Mutating a nanobody against 5-carboxymethyl-2-hydroxymuconate isomerase

The target is 5-carboxymethyl-2-hydroxymuconate isomerase from a Paracoccaceae bacterium, or possibly one domain of it.

Target sequence: MAHLSIEYSENLGRQVDMAAFCEVARQAMAGSGTFPLAGIRVRAYCADHVAIGDGGDDLAFADLILRMGKGRDEATRLQVVEAVYAALENWVRPQITMPFALSLELVEINYPFAEKRLNTIRPALLARGAENV

Starting binder, a 123-residue nanobody: QVQLQESGGGLVQAGGSLRVSCAASGRTANSYTLAWFRQAPGKEREFLAAMNIAGIPNYGDSVRGRFTISRDYAKNSVDLQLDGLRPEDTAVYYCAAGSMRLRGYGEEEFDYWGQGTQVTVSS

Computed backbone of the complex, before any changes:
Amino acid sequence: MAHLSIEYSENLGRQVDMAAFCEVARQAMAGSGTFPLAGIRVRAYCADHVAIGDGGDDLAFADLILRMGKGRDEATRLQVVEAVYAALENWVRPQITMPFALSLELVEINYPFAEKRLNTIRPALLARGAENV
Amino acid sequence: QVQLQESGGGLVQAGGSLRVSCAASGRTANSYTLAWFRQAPGKEREFLAAMNIAGIPNYGDSVRGRFTISRDYAKNSVDLQLDGLRPEDTAVYYCAAGSMRLRGYGEEEFDYWGQGTQVTVSS
Repeated sequence: MAHLSIEYSENLGRQVDMAAFCEVARQAMAGSGTFPLAGIRVRAYCADHVAIGDGGDDLAFADLILRMGKGRDEATRLQVVEAVYAALENWVRPQITMPFALSLELVEINYPFAEKRLNTIRPALLARGAENV
Repeated sequence: QVQLQESGGGLVQAGGSLRVSCAASGRTANSYTLAWFRQAPGKEREFLAAMNIAGIPNYGDSVRGRFTISRDYAKNSVDLQLDGLRPEDTAVYYCAAGSMRLRGYGEEEFDYWGQGTQVTVSS
């Protein structure tokens, strides 16, 4: 499993395409070589209400949590964080004109307290010839 | 809604190098996959390289190891470094833009095209 959850301020979504933001993240995760393709799931949630810094209305953020399975060493986990962060930073930086914070945290899924038996995505991707599923 | 302008073409001797550039402009230009194709006289357009919106390159088989694609996010441009040029590399080089979610690199996947820049390799 490789989940990226994105929480963002509404003013960011007025300035940048958040569907494209999610796609940059998906392609960076897929291109890292660390994640089976069928396990990559990216989603973004707009915060209904925010209070940021000094309370100014011109402050923006995107806060990212990457949840992945255990078993990769520390060097691999750090490399994944950098790969995803750098892709998003490079894509978003030239488009943003307000003070903005981009943050990404990687957490490992707390096995054995997780279940994923129902998955028809993996067989569907195999059926269409996808590699690294 | 994206406009593409190639530059950097010219005449070069065999074994030489050249850098072609593609500037993308217009609304949402940064949300496109950018690619390079070429077309020699009497041949179909050939995929050379693409850069997806995450900055990950993909190369066509015929140019792997000789051509390098790079992206400048501040200028929203994509460059193709052409090394080890041969007379058979003589062609018009085209920049193309397609969906951020391409399923392949056939020319039909790309909706926007530049005018092309001529590259001529002398023997």

The site on the target is mostly helical, running from Ala19 to Gly31 and from Ala87 to Gln95, with Asp17 and Arg128 nearby. Numbering is sequential along each chain and follows no antibody scheme. All structures and effects on binding described here come from computation, not from laboratory measurement. Each mutant is made from the running best, which at first is the starting binder.

1. Binder Asn30 hydrogen-bonds to target Trp91 and Gln95, while binder Ala54 rests against target Val24, Gln27 and Ala28. How would binding shift with N30R/A54K? It is predicted to weaken greatly. The mutant cannot be placed reliably on the target, so its contacts are unknown. Lysine may be too long for the space alanine fills, but either mutation could be responsible.

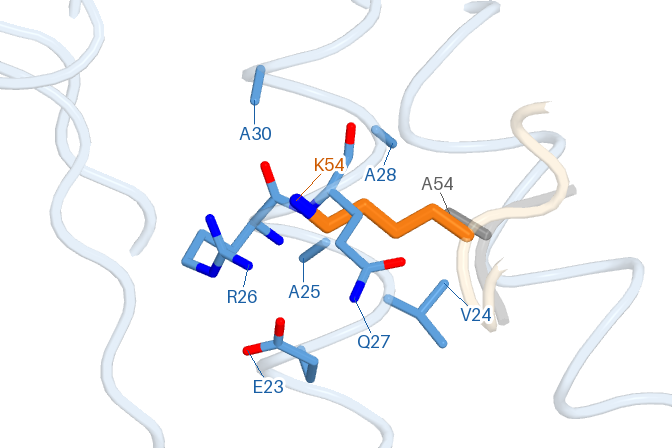
A54K laid onto the earlier pose, with the old side chain gray, the new one orange, and target residues including Val24, Gln27 and Ala28 blue. Dashes in these pictures mark polar contacts in a single prediction; the text goes by what most predictions agree on, which may be fewer bonds.

2. In the binder's CDR2 loop, Ile56 grazes target Gln27, Ala28 and Gly31. Does binding rise after I56V? No, it is predicted to fall. Valine brushes only Gln27, and binder Met100 loses contact with target Ala19. The shorter side chain probably covers this edge of the site less well.

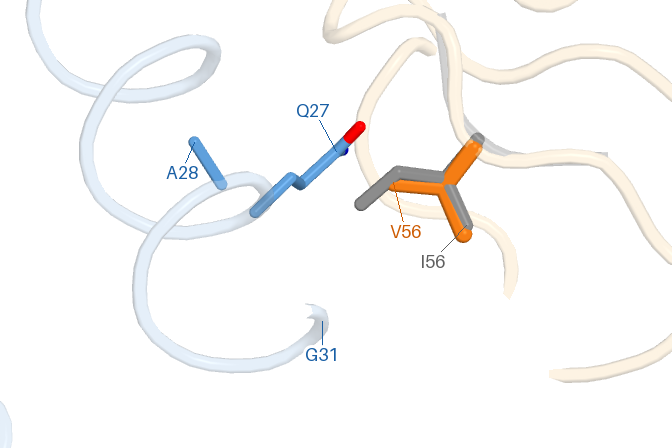
I56V beside target Gln27, Ala28 and Gly31.

3. Binder Ser31, in CDR1, lightly touches target Asp17, Ala20 and Trp91, while Gly104, in CDR3, has no stable partner. Does S31D/G104R help, hurt or make no difference? It helps predicted binding and becomes the running best. Binder Ile56 settles against target Gly31, but binder Ile53 and Met100 lose target Ala20 and Ala19, respectively. The new Asp31 lies near the similarly charged Asp17, and Arg104 finds no lasting contact. These contacts do not explain the gain, and neither mutation can be credited alone.

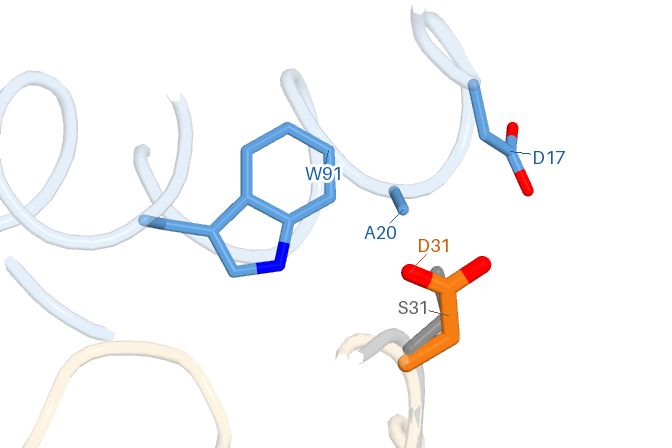
S31D beside target Asp17, Ala20 and Trp91.

4. Binder Thr28, in CDR1, makes no consistent contact. Will T28R let the binder engage the target more strongly? Yes, according to the prediction, and the mutation is carried forward. Arg28 lies against target Asp17 and forms a salt bridge with it, while binder Asp31 gains a hydrogen bond to target Trp91. Arginine's length and positive charge probably bring an unused acidic partner within reach.

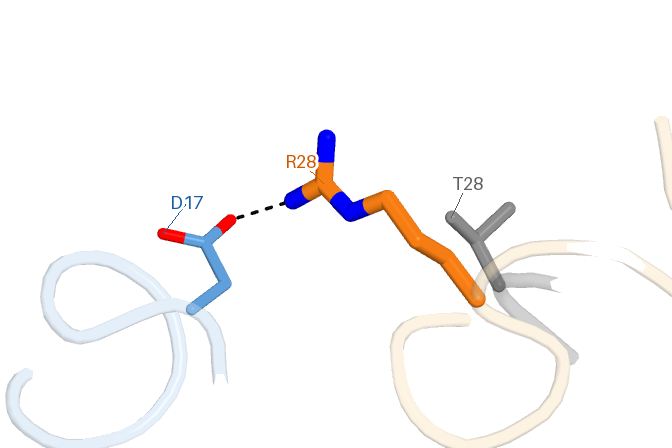
T28R with target Asp17.

5. Binder Ile53, in CDR2, sits against target Ala20, Glu23 and Val24, with a backbone hydrogen bond to Gln27. Binder Ile56 skims target Gln27 and Gly31. Should I53T/I56L bind worse than the running best? Yes, it is predicted to bind far worse. Thr53 keeps the backbone bond and adds a hydrogen bond to Gln27 but loses the packing, while Leu56 skims the same residues as before. Lost nonpolar contact at 53 is a likely cause, though the mutations are not tested separately.

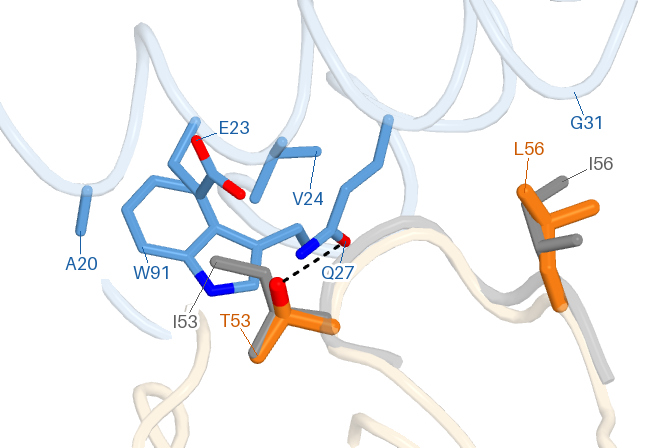
I53T/I56L among target Ala20, Glu23, Val24, Gln27 and Gly31.

6. Binder Ile56 only just reaches target Gln27 and Gly31. Is I56F an upgrade or a downgrade? Neither: predicted binding is about the same, and isoleucine stays. Phe56 lies against target Gln27, Ala28 and Gly31, which suggests that this edge has room for a ring but gains little from it.

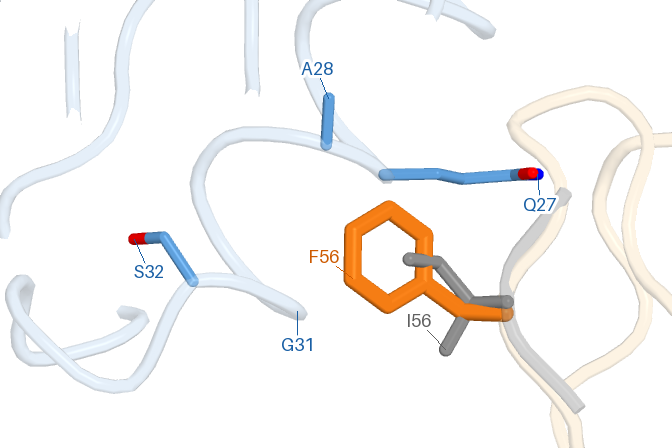
I56F beside target Gln27, Ala28, Gly31 and Ser32.

7. Binder Arg101, in CDR3, leans on target Glu23 and forms a salt bridge with it. How would binding shift with R101Y? It is expected to weaken. Tyrosine still touches Glu23 but is uncharged, so the missing salt bridge is the likely cost.

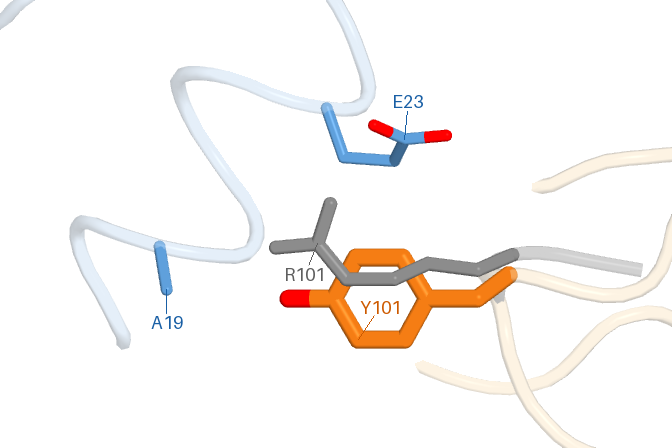
R101Y beside target Ala19 and Glu23.

8. Binder Ile53 covers target Ala20, Glu23 and Val24. Does binding rise after I53V? No, computed binding falls. Valine keeps Val24 and the backbone bond to target Gln27 but gives up Ala20 and Glu23, and binder Arg28 no longer presses against target Asp17. One carbon smaller, valine probably underfills this space.

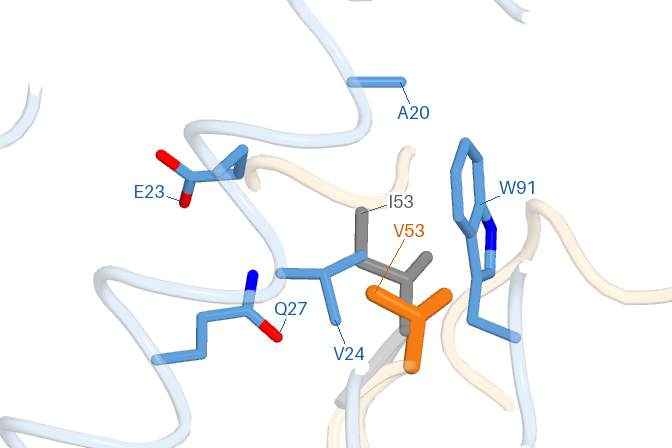
I53V among target Ala20, Glu23, Val24, Gln27 and Trp91.

9. Starting again from binder Ile53 against target Ala20, Glu23 and Val24, is I53L helpful, harmful or neutral? It is predicted to help, and the mutant becomes the running best. Leucine trades Ala20 and Glu23 for target Trp91, keeping Val24 and the backbone bond to Gln27. Binder Arg28 loses its packing against target Asp17, and binder Asp31 its hydrogen bond to Trp91. Leucine branches farther from the backbone than isoleucine, and the resulting fit between Val24 and Trp91 may outweigh those losses.

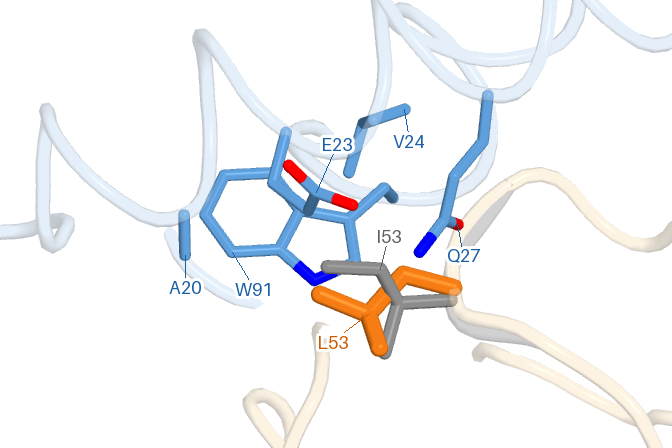
I53L among target Ala20, Glu23, Val24, Gln27 and Trp91.

10. Binder Ala54, in CDR2, nestles against target Val24, Gln27 and Ala28, with a backbone hydrogen bond to Gln27. Will A54W make the binder engage more strongly? No, it is predicted to engage far less strongly. No dependable bound arrangement emerges. With alanine already so close to the helix, there is probably no room for tryptophan.

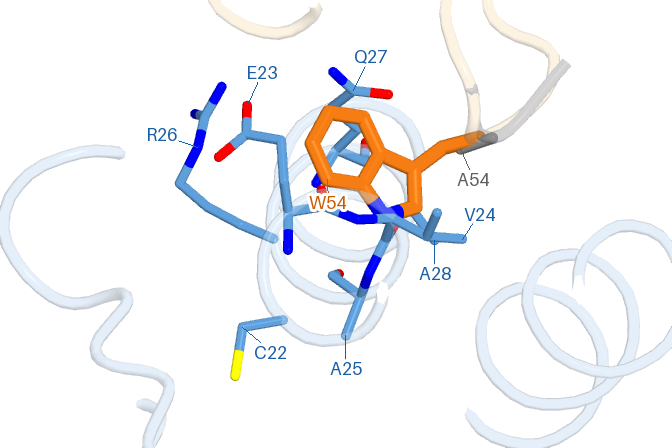
A54W laid onto the earlier pose, near target Val24, Gln27 and Ala28.

11. Binder Arg101 still pairs its charge with target Glu23. Should R101H bind worse than the running best? Yes, the prediction is worse. Histidine touches Glu23 without forming a salt bridge. It is shorter than arginine and mostly uncharged at neutral pH, so, as with tyrosine, contact alone seems not to replace the charge pair.

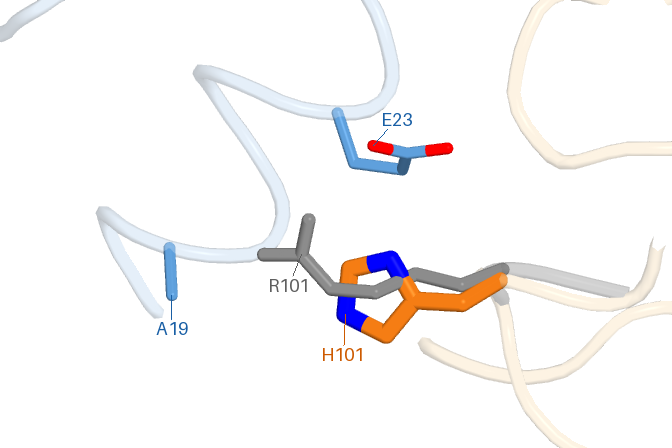
R101H beside target Ala19 and Glu23.

12. Binder Leu53 meets target Val24 and Trp91, and binder Ala54 meets target Val24, Gln27 and Ala28. Is L53F/A54R an upgrade or a downgrade? It is a large downgrade in predicted binding, with no trustworthy placement on the target. Crowding at 54 would fit the lysine and tryptophan mutants, although Phe53 may contribute.

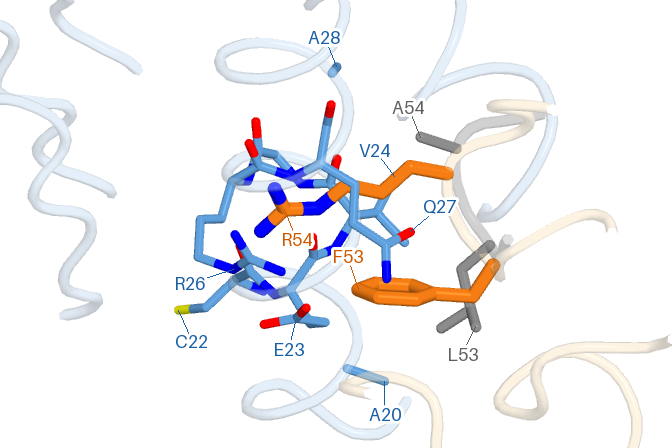
L53F/A54R laid onto the earlier pose, near target Ala20, Glu23, Val24, Gln27 and Ala28.

13. Binder Ile56 now rests on target Gly31, while Asn58, also in CDR2, has no regular partner. How would binding shift with I56F/N58K? It is expected to stay about level, and neither mutation is kept. Phe56 contacts target Ala28 and Gly31, and binder Arg28 regains its packing against target Asp17. Lys58 makes no stable contact, so its charge probably has little to act on.

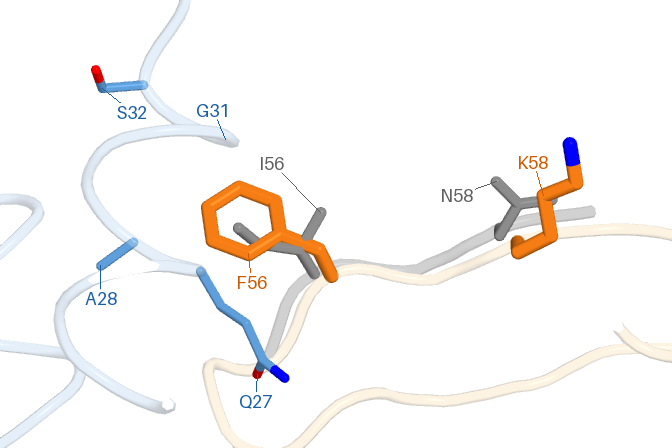
I56F/N58K with target Gln27, Ala28, Gly31 and Ser32.

14. Binder Leu53 spans target Val24 and Trp91 and has a backbone bond to Gln27, while binder Ile56 touches target Gly31. Does binding rise after L53P/I56V? No, it is predicted to fall sharply. Pro53 only grazes leucine's partners and loses the backbone bond, while Val56 keeps Gly31. Binder Asp31 gains a hydrogen bond to Trp91 but leaves target Ala20, and binder Met100 leaves target Ala19. Proline, rigid and lacking a backbone NH, is a plausible cause, though I56V was also unfavorable alone.

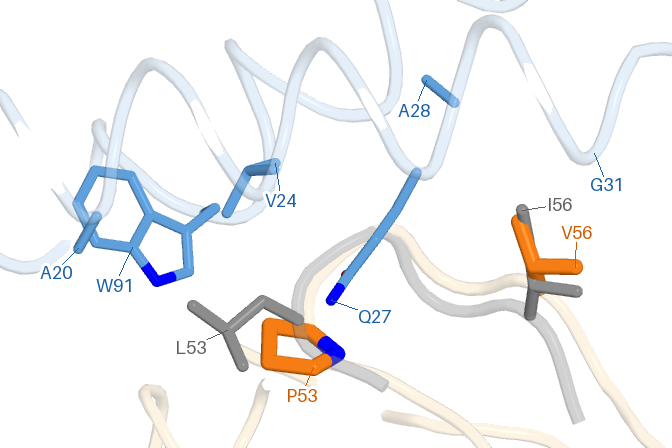
L53P/I56V among target Val24, Gln27, Gly31 and Trp91.

15. Binder Ile56 sits against target Gly31. With leucine at binder position 53, does I56F alone help, hurt or make no difference? It is neutral in the prediction and is not kept. The ring again spreads over target Gln27, Ala28 and Gly31, and the wider contact again appears to add little.

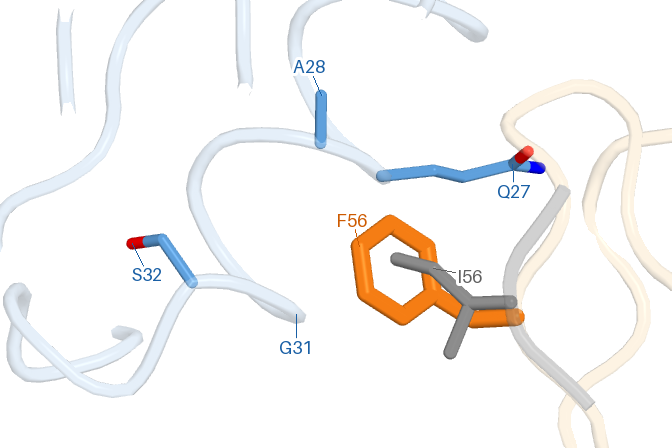
I56F with target Gln27, Ala28, Gly31 and Ser32.

The best design overall is mutant 9, which carries T28R/S31D/I53L/G104R. It is predicted to bind far better than the starting binder, and its interface is modelled with confidence.

Final sequence: QVQLQESGGGLVQAGGSLRVSCAASGRRANDYTLAWFRQAPGKEREFLAAMNLAGIPNYGDSVRGRFTISRDYAKNSVDLQLDGLRPEDTAVYYCAAGSMRLRRYGEEEFDYWGQGTQVTVSS

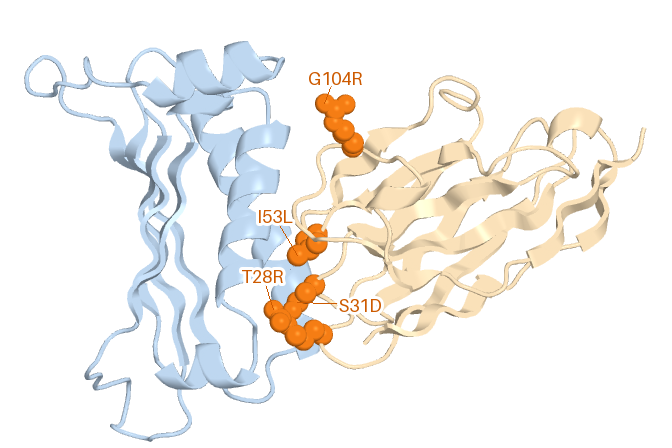
The final complex, with the target pale blue, the binder pale orange, and side chains that differ from the start as orange spheres.

The predictions favor a close nonpolar fit between CDR2 and the target around Val24. At binder position 53, leucine does best of the residues tried, reaching target Trp91. Valine does worse, and mutants containing threonine, proline or phenylalanine there do far worse, though each carries a second mutation. Position 54 is best left as alanine, since every mutant with a bulky residue there loses its reliable placement. Both positions make backbone hydrogen bonds to target Gln27 that look worth preserving. Binder position 56 accepts isoleucine or phenylalanine, but shortening it to valine is disfavored.

Around this core, the predictions favor arginines facing the target's acidic residues: binder Arg28 with target Asp17, and binder Arg101 with target Glu23, where tyrosine and histidine are poorer substitutes. S31D/G104R is supported only as a pair, for reasons that remain unclear. Much of the remaining modelled interface comes from binder Asn30 on target Trp91 and Gln95, binder Asn52 on target Gln27, binder framework Tyr73 on target Asn90 and Trp91, and binder Met100 on target Ala19, Ala20, Glu23 and Gln27. None of these is mutated alone, so their side-chain preferences remain open.